# A nanobody against an S24/S26-type peptidase domain from an Actinomycetes bacterium

The chemical problem here is a mostly greasy surface with a few positive charges set into it. A binder has to cover exposed aliphatic and aromatic side chains closely enough to shed water, and it also has to give the buried or half-buried basic groups something to pair with. The target is a Peptidase S24/S26A/S26B/S26C domain-containing protein, a family that includes signal peptidases and LexA-like repressors. The binder is a nanobody, a single antibody domain with three variable loops (CDR1 to CDR3) on a conserved framework.

Target sequence: MTALTTIQIIGPSMEPCLRNNDVWVAKPGKVAHPGQIIVFREPGRPELLSVKRIDRATTDGWWVVADNPVGAIDSEQFGAVPFDAVVARLLFRIRPLFRRS

Starting binder sequence: QVQLVESGGGLVQPGGSLRLSCAASGFTFSDYYMNWYRQVPGQGLEWVTSIDTEGDTVYADSVKGRFTVSRDNPKSTVSLQMNSLKPEDTGVYYCMALDEDDPDYPHWGQGTQVTVSS

Here is the predicted structure of the unmutated complex.
């Protein structure tokens, strides 16, 4: 039995989908699939939680990408995210409720 | 044709309880995240609680421990048990459904009024 949680988004790396101070519902656990946005312990800096989109599976873990590549740190820099480093996946935004294109 | 119909609102004294219900039709209920929002006088819509397709829940801090959301997939209903009600819980409560695969297109009910007043 796993409770859902809320995550506040900090920073611009996932714009336009996630904007600074957005609040999302997230599902804790390690189950995830390509196209989903995950919260994970960053390889090489496991004390830091990062949020990125899964591009694809590899034999070593998830290859993740920033939706906003400007200045972003993603798998191009740190490699694949081990499957067991995933903490949660994002489900949907609850604040702001509405965002037009 | 998607419909969400809320019921169960009313007038209650502080400390009282109400149970809201939302009857859904026109979509595959088990594939949808279900949500409660409220319109508090003088404020915008405030998120209250959500329940995912597997029945896992999350609550706004202001209602945690007092409100319980549940879903009955065979009956296509989501319910909100509200206990220990306070005047600040007064508002119009809306049921909202999000497709797990397309969460940018919410479906809304018309709302049910909850008034907590002595």
């Amino acid at each position: 039995m796993t409770a859902l949680t809320t995550i506040q988004i900090i920073g611009p790396s996932m714009e336009p989908c996630l904007r600074n101070n957005d609040v999302w519902v997230a599902k804790p656990g390690k189950v995830a699939h390509p196209g989903q946005i995950i919260v994970f312990r960053e390889p090489g800096r496991p004390e830091l939680l990062s949020v990125k989109r899964i591009d694809r599976a590899t034999t070593d873990g998830w290859w993740v990408v920033a939706d906003n590549p400007v200045g972003a740190i993603d798998s191009e820099q740190f490699g694949a995210v081990p499957f067991d480093a995933v903490v949660a996946r994002l489900l949907f935004r609850i604040r702001p409720l509405f965002r037009r294109s | 044709q998607v419909q969400l119909v809320e019921s169960g609102g009313g007038l209650v004294q502080p400390g009282g309880s109400l149970r809201l219900s939302c009857a859904a039709s026109g979509f595959t209920f088990s594939d949808y995240y279900m949500n409660w929002y409220r319109q508090v006088p003088g404020q915008g819509l405030e998120w209250v609680t959500s329940i995912d397709t597997e029945g896992d829940t999350v609550y706004a801090d202001s209602v945690k421990g007092r409100f319980t959301v549940s879903r009955d997939n065979p009956k296509s209903t989501v319910s909100l048990q509200m206990n220990s009600l306070k005047p600040e819980d007064t508002g119009v409560y809306y049921c909202m459904a999000l497709d797990e695969d397309d969460p940018d297109y919410p479906h809304w009910g018309q709302g049910t009024q909850v008034t907590v007043s002595s």

Numbering is sequential along each chain shown, so binder positions do not follow antibody numbering schemes. The structures are predicted, and every effect on binding comes from a computed interface score, not an experiment.

The site combines strand residues (T5, T6, W24, V25, K27, L91, F92, R93, I94) with loop residues (M1 to L4, C17, P96 to F98). In the starting model, binder Y33, S50 and L98 lie against target F92, with Y33 also covering L91. Binder D52, E54 and D56 form salt bridges with target K27. Binder V58 covers L4, T5 and V25, while the T57 backbone hydrogen-bonds to the backbone of L4. Framework residues Y37, L45, W47 and W108 cover the area around I94 and L97. Each round below mutates the reference, meaning the best design so far.

1. Against the target, the Y33R + D52N + L98M + P103L form is predicted to perform far worse than the reference, which stays. In the reference, Y33 (CDR1) covers target L91 and F92, D52 (CDR2) pairs with K27, L98 (CDR3) sits on F92, and P103 (CDR3) only grazes L91 and F92. The mutated complex has no reliable predicted pose, so no new contacts can be read. One likely contributor is charge: R33 puts a cation on a greasy patch, while N52 gives up an anion facing K27. The four effects cannot be separated.

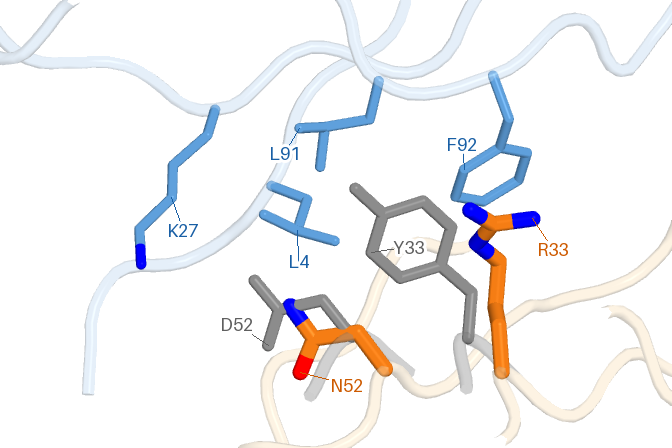
Y33R and D52N near target L4, K27, L91 and F92, with old side chains gray, new ones orange and target residues blue. The close-ups each come from a single predicted structure, whose polar contacts are dashed; the text goes by what most predictions agree on, which may be fewer bonds.

2. If Y33F + D52Q + V58L + P103V were made, binding of this binder to the target would probably be severely compromised, so the reference is unchanged. Y33F keeps the aromatic ring and drops only the hydroxyl. V58L, in CDR2, keeps a greasy side chain where valine covers target L4, T5 and V25. D52Q is the sharper chemical change, since glutamine is polar but uncharged and cannot keep the salt bridge with K27. That may matter most, but the model settles on no clear arrangement and the round does not isolate it.

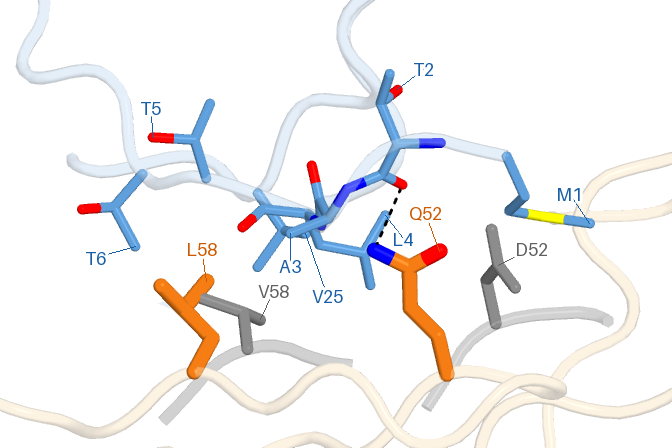
V58L and D52Q beside target residues M1 to T6 and V25.

3. The Y33N + N35Y + T57Q + P103T substitution is predicted to reduce affinity for the target sharply, and the reference stays. Y33N swaps an aromatic side chain over target L91 and F92 for a small polar one. N35, also in CDR1, starts with only a slight contact to F92, and tyrosine there is much bulkier. T57 (CDR2) contributes through its backbone, which glutamine also has, so that hydrogen bond to L4 is not ruled out in principle. The loss of greasy cover at 33 is a plausible factor, but the binding mode is too uncertain to show what happens.

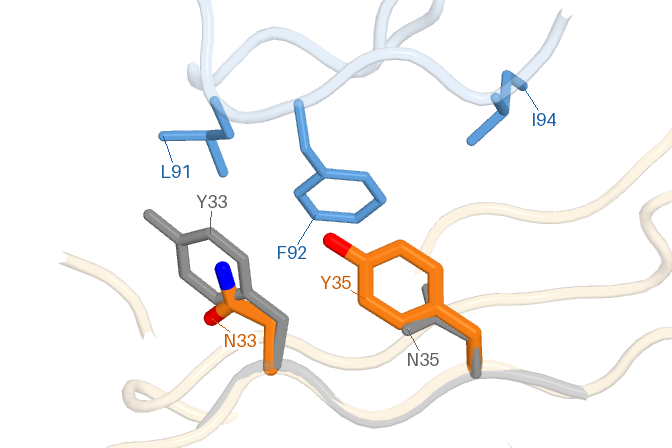
Y33N and N35Y laid onto the earlier design's pose, near target L91, F92 and I94.

4. Against the target, the L98I form is predicted to perform worse than the reference, which is kept. This is a single mutation in CDR3, and the drop is plain rather than large. Leucine and isoleucine are equally greasy and nearly the same size, differing in where the side chain branches. Both are modelled against target F92, so the listed contacts do not explain the loss.

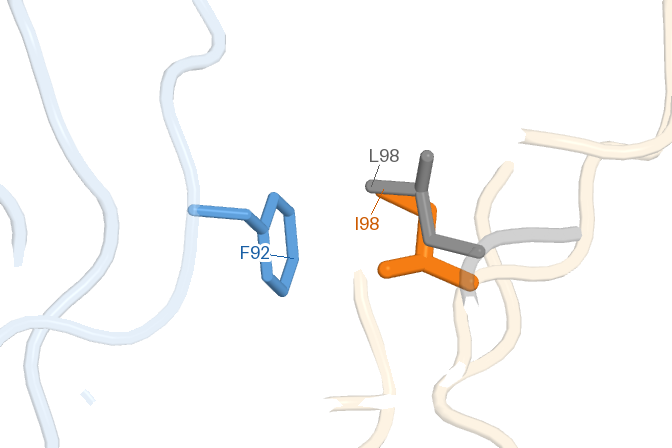
L98I against target F92.

5. If S50W were made, binding of this binder to the target would probably be severely compromised, and the reference holds. S50 is a small CDR2 residue resting on target F92. Tryptophan is aromatic, which might seem to suit a greasy neighbor, but it is far larger than serine. The likeliest reading is that there is no room for it without disturbing the surrounding contacts. The prediction offers no trustworthy pose to confirm this.

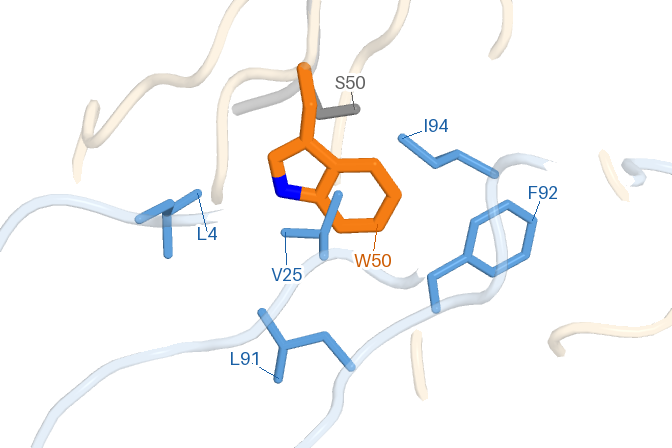
S50W near target L4, V25, L91, F92 and I94.

6. The D52E + D56L + T57P + L98K substitution is predicted to reduce affinity for the target by a large margin, leaving the reference in place. D52 and D56 (both CDR2) each pair with target K27 in the reference, and D56 also covers T2 and L4. D52E keeps the charge on a longer side chain, whereas D56L removes it. T57P alters the backbone that bonds to L4, and L98K brings a cation to F92. Lost negative charge near K27 and added positive charge at F92 are both reasonable suspects, but no dependable pose emerges and the causes stay entangled.

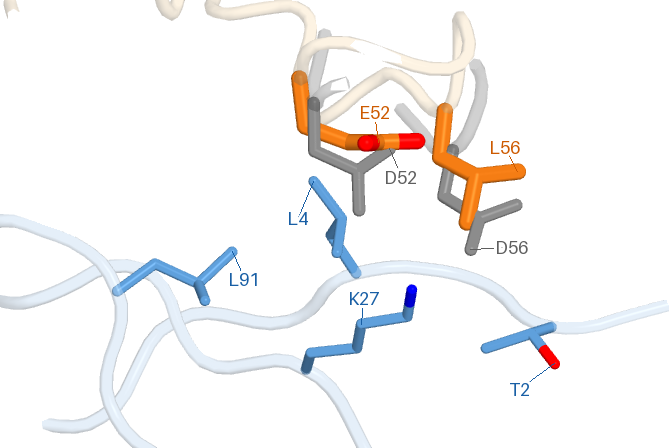
D56L and D52E near target T2, L4, K27 and L91.

7. Against the target, the N35M + S50T + D56E + L98S form is predicted to perform worse than the reference, which remains. Here the new pose can be read. M35 now covers target F92, S98 still touches it, and T50 shifts to slight contact with L4 and V25. E56 lies along M1, T2 and A3 but no longer pairs with K27, and the T57 backbone loses its hydrogen bond to L4. Elsewhere, binder E100 gains a salt bridge with R89 and contact with L91, and P103 reaches F92. The losses near K27 and L4 may outweigh these gains, though the round cannot assign the result to one mutation.

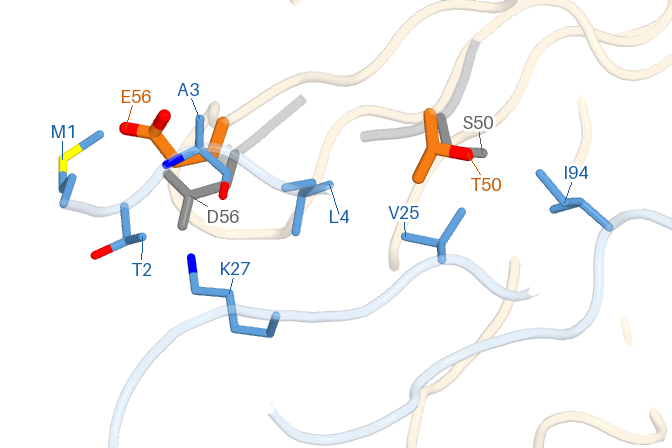
D56E and S50T near target M1 to L4, V25, K27 and I94.

8. If D52Y were made, binding of this binder to the target would probably be severely compromised, so the reference does not change. This mutation stands alone. D52 touches target L4 and pairs with K27; tyrosine could still offer a surface to L4, but it is neutral and much bulkier. Losing the charge opposite K27 is the simplest explanation. The modelled complex is not firm enough to show where Y52 goes.

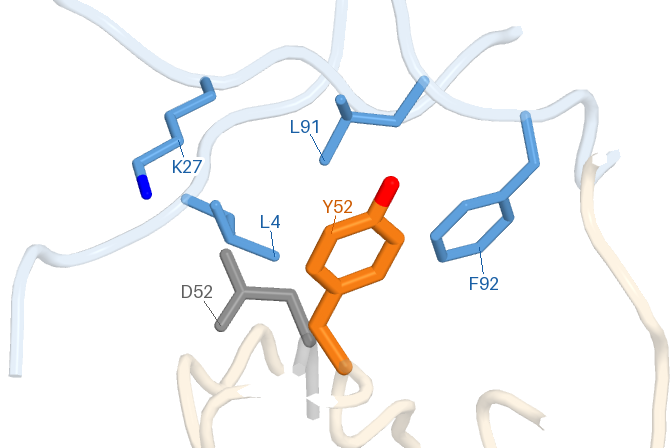
D52Y near target L4, K27, L91 and F92.

9. The N35I + D52N + V58I + L98F substitution is predicted to reduce affinity for the target strongly, and the reference carries on. Three of the mutations raise greasiness or greasy bulk: N35I near target F92, V58I over L4, T5 and V25, and L98F against F92. The fourth, D52N, removes the charge that pairs with K27 while keeping a similar size. That missing charge is a likely contributor, since extra greasy surface cannot replace a salt bridge. No settled pose is available to divide the blame.

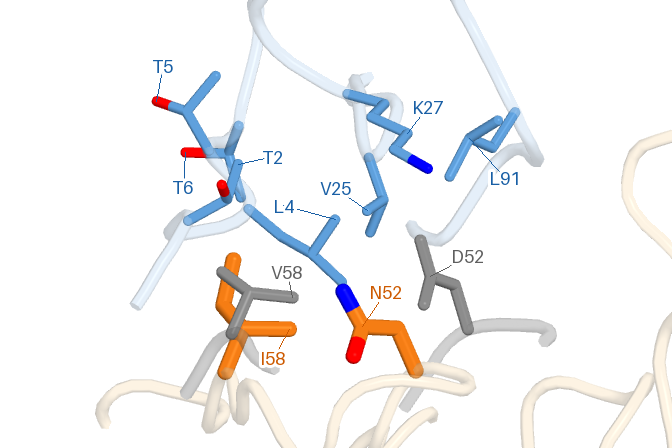
V58I and D52N near target T2, L4 to T6, V25, K27 and L91.

10. Against the target, the N35R form is predicted to perform far worse than the reference, which stays put. N35 in CDR1 is small and polar and makes only slight contact with target F92. Arginine is long and positively charged, and the nearby target surface is largely greasy with a cation of its own, R93. Bulk and charge both look unfavorable here, although the predicted pose is too unsure to say which dominates.

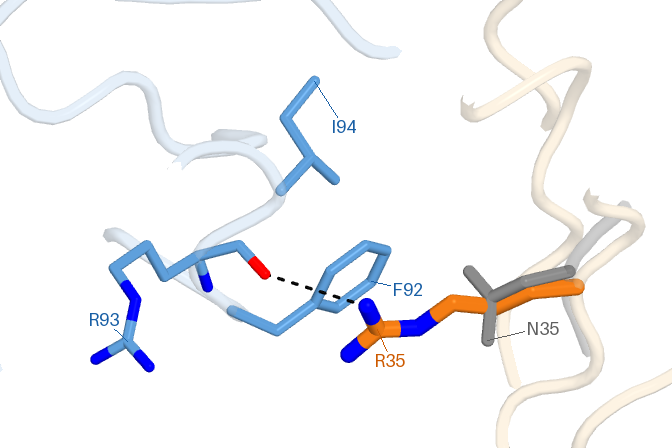
N35R near target F92, R93 and I94.

11. If N35Y were made, binding of this binder to the target would probably be severely compromised, so the reference is retained. This isolates a mutation from round 3 and shows that it is enough by itself for a large predicted loss. Tyrosine carries no charge and could in principle stack on F92, so lack of greasy character is not the obvious fault. Size is the better guess, as asparagine is much smaller. Again, the model gives no well-defined contacts.

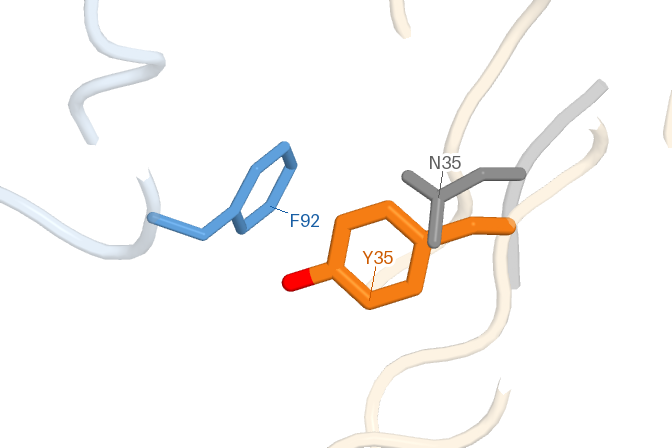
N35Y near target F92.

12. The D104Y substitution is predicted to enhance affinity for the target, and it becomes the new reference. D104 in CDR3 has no lasting contact with the target in the previous design. Y104 lies against target W24. Replacing an idle charged side chain with an aromatic one that can cover another aromatic probably accounts for the gain, which is plain in size.

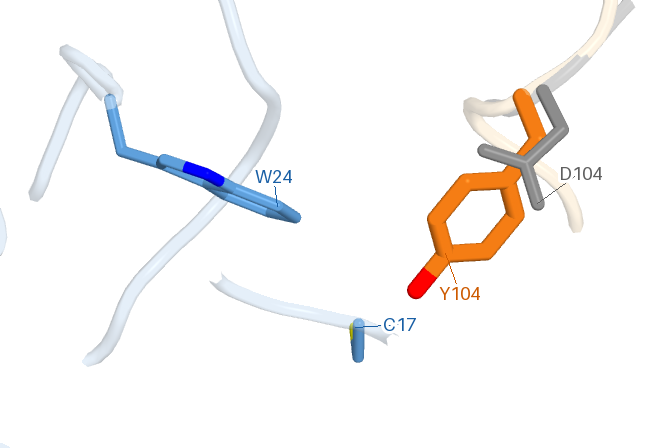
D104Y near target C17 and W24.

13. Against the target, the D101Y form is predicted to perform on a par with the reference, so the mutation is not carried forward. D101, also in CDR3, has no lasting contact with the target, and Y101 finds none in this model either. An aromatic side chain that touches nothing on the target would be expected to add little, which fits the flat result.

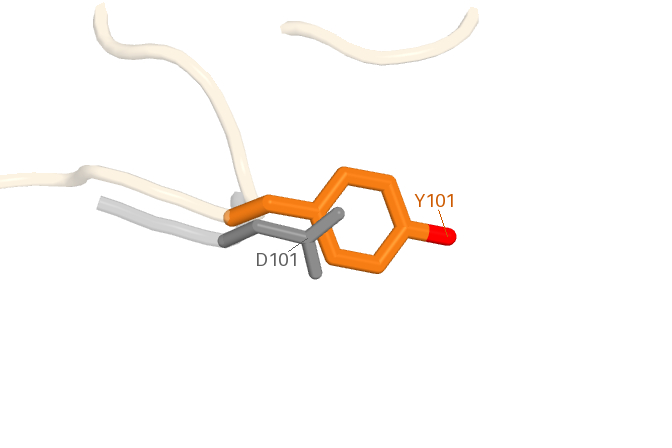
D101Y, with no target residue close enough to be drawn.

14. If Y32H + E100D + D101Y + P106G were made, binding of this binder to the target would probably be greatly improved, and the whole set enters the reference. H32 (CDR1) and G106 (CDR3) make no lasting contact, and D100 (CDR3) only brushes target F92. Y101 now covers C17, W24 and F92, and its backbone hydrogen-bonds to the backbone of R93. Unmutated D102 gains a salt bridge with R93, and P103 now lies on R93 and L97. The added aromatic cover and charge pairing probably help. D101Y did not achieve this alone in round 13, so the credit belongs to the combination, and the contacts do not show which partner matters.

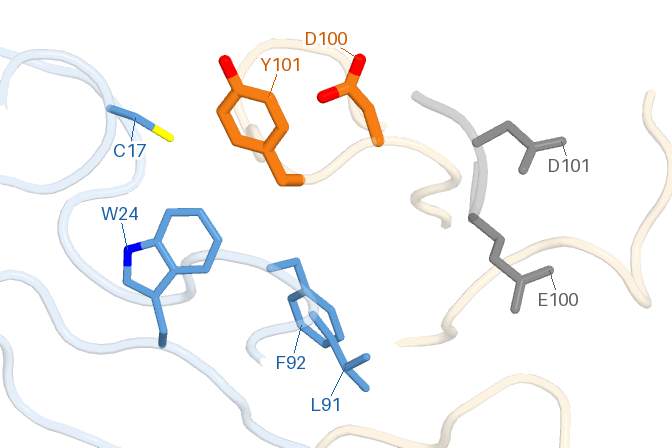
D101Y and E100D near target C17, W24, L91 and F92, with the old binder laid onto the new pose.

15. The Y33R + N35S + D102W + P103A substitution is predicted to reduce affinity for the target drastically, and the reference stands. Y33R places a cation over target L91 and F92, as in round 1. D102W removes the anion that pairs with R93, and P103A trims a side chain resting on R93 and L97. N35S makes an already small residue slightly smaller. Losing the charge partner for R93 is a fair suspicion, but the predicted complex is too ill-defined to test it.

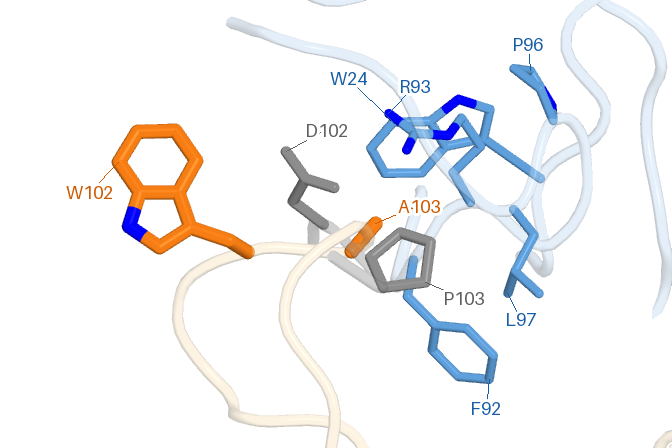
P103A and D102W near target W24, F92, R93, P96 and L97.

16. Against the target, the D56G + L98I + P103G + Y104D form is predicted to perform far worse than the reference, which is kept. G56 loses the salt bridge with target K27 and only skims T2 and L4. I98 still covers F92, while G103 keeps just a trace of contact with L97. In the reference Y104 lies on F98; D104 instead pairs with R93 and its side chain hydrogen-bonds to the backbone of R99. Framework W108 also gains F98. The new polar contacts apparently do not repay the lost K27 pairing and greasy cover, though the shares are unknown.

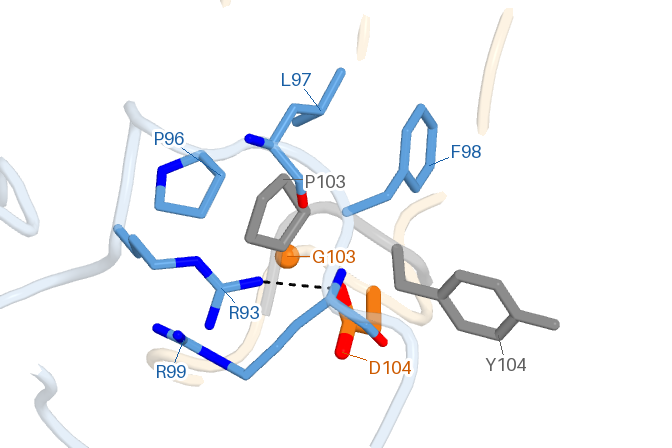
Y104D and P103G near target R93, P96 to F98 and R99.

17. If D56T were made, binding of this binder to the target would probably be severely compromised, and the reference is unchanged. This tests the CDR2 position alone. D56 covers target L4 and pairs with K27, while threonine is of similar size but neutral. The missing negative charge is therefore the likeliest cause, even with D52 and E54 still present to face K27. No clear pose is predicted for the mutant.

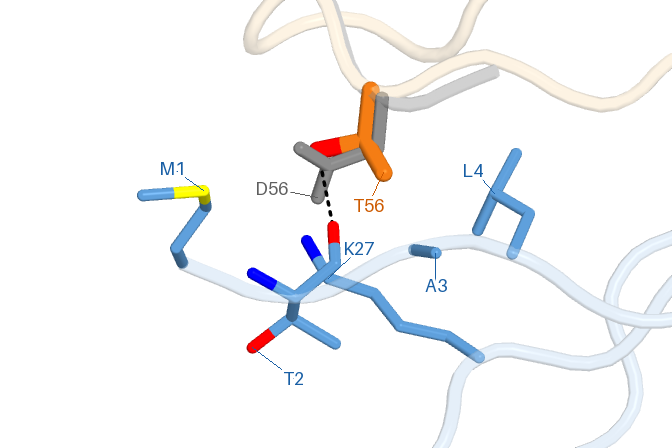
D56T near target M1 to L4 and K27.

18. The P103Q substitution is predicted to reduce affinity for the target heavily, so the reference remains. P103 lies on target R93 and L97. The Q103 side chain hydrogen-bonds to the backbone of L91 and covers F92, so the mutation does gain contacts. Meanwhile Y37 loses its hydrogen bond to the backbone of I94, and Y101 lets go of C17 and W24. The longer, polar side chain seems to cost more in its neighbors' contacts than it brings.

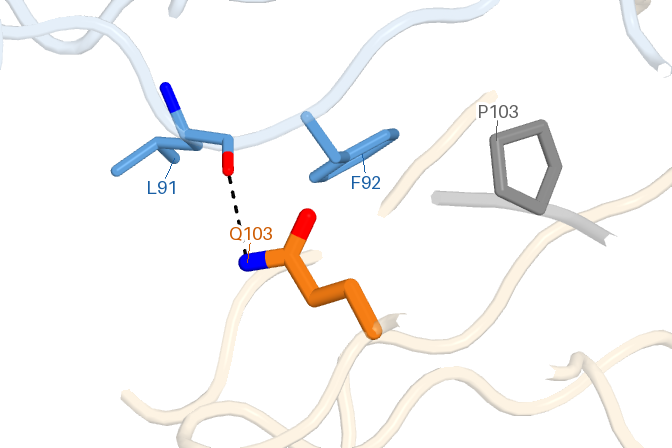
P103Q near target L91 and F92, with the old binder laid onto the new pose.

19. Against the target, the Y33G + D52E + G55S + D56G form is predicted to perform far worse than the reference, which stands. Y33G strips the aromatic cover from target L91 and F92. D56G removes one partner of K27, while D52E keeps its charge on a longer side chain. G55S is a small change in CDR2 beside M1. Losing both an aromatic and an acid is a sufficient-looking explanation, but the pose is unresolved and the mutations are not separated.

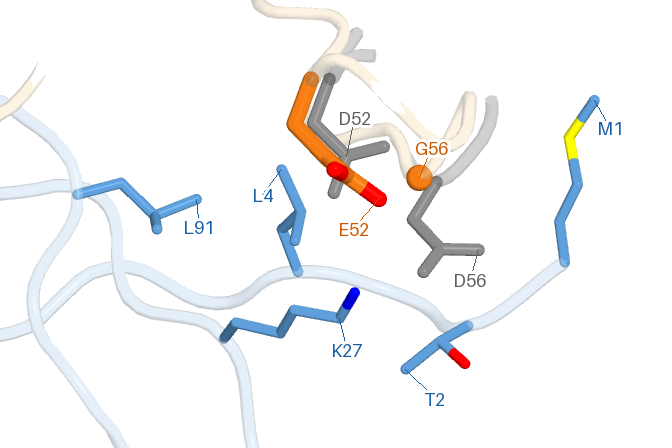
D52E and D56G near target M1, T2, L4, K27 and L91.

The overall best is the design from round 14, which carries Y32H, E100D, D101Y, D104Y and P106G. It is predicted to bind far better than the starting design, with a confidently modelled interface.

Final binder sequence: QVQLVESGGGLVQPGGSLRLSCAASGFTFSDHYMNWYRQVPGQGLEWVTSIDTEGDTVYADSVKGRFTVSRDNPKSTVSLQMNSLKPEDTGVYYCMALDDYDPYYGHWGQGTQVTVSS

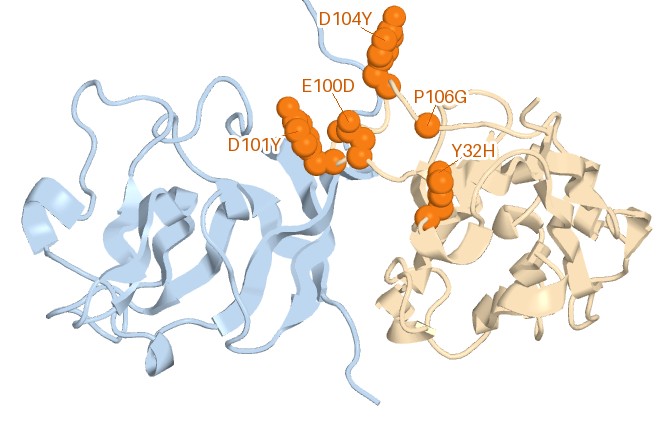
The whole final complex, with the target pale blue, the binder pale orange and the side chains that differ from the start as orange spheres.

What the predictions favor is an acidic CDR2 facing target K27, a compact center over F92, and an aromatic CDR3 reaching toward W24 and F98. At 52 and 56, aspartate is the safest choice: neutral D52Y and D56T each fail alone. Glutamate at either position appears only in losing combinations, so its own effect is open. E54 also pairs with K27 but is never tested.

Positions 35 and 50 favor small side chains. N35R, N35Y and S50W each bring a large predicted loss alone, so bulk is best avoided there. Leucine suits 98, where even isoleucine costs something for reasons the contacts do not reveal. Tyrosine at 33 covers L91 and F92, and every combination that replaces it does far worse, though no round tests it alone. V58 and T57 likewise look worth keeping, on weaker evidence.

In CDR3, tyrosine at 104 is the clearest single gain. Tyrosine at 101 pays off only in the company of other mutations, where D102 also pairs with R93. Proline suits 103 in the final design, since P103Q alone is predicted to be very costly. The broader lesson is to match K27 and R93 with acids, cover the greasy surface with well-placed aromatics, and distrust a new contact that loosens its neighbors.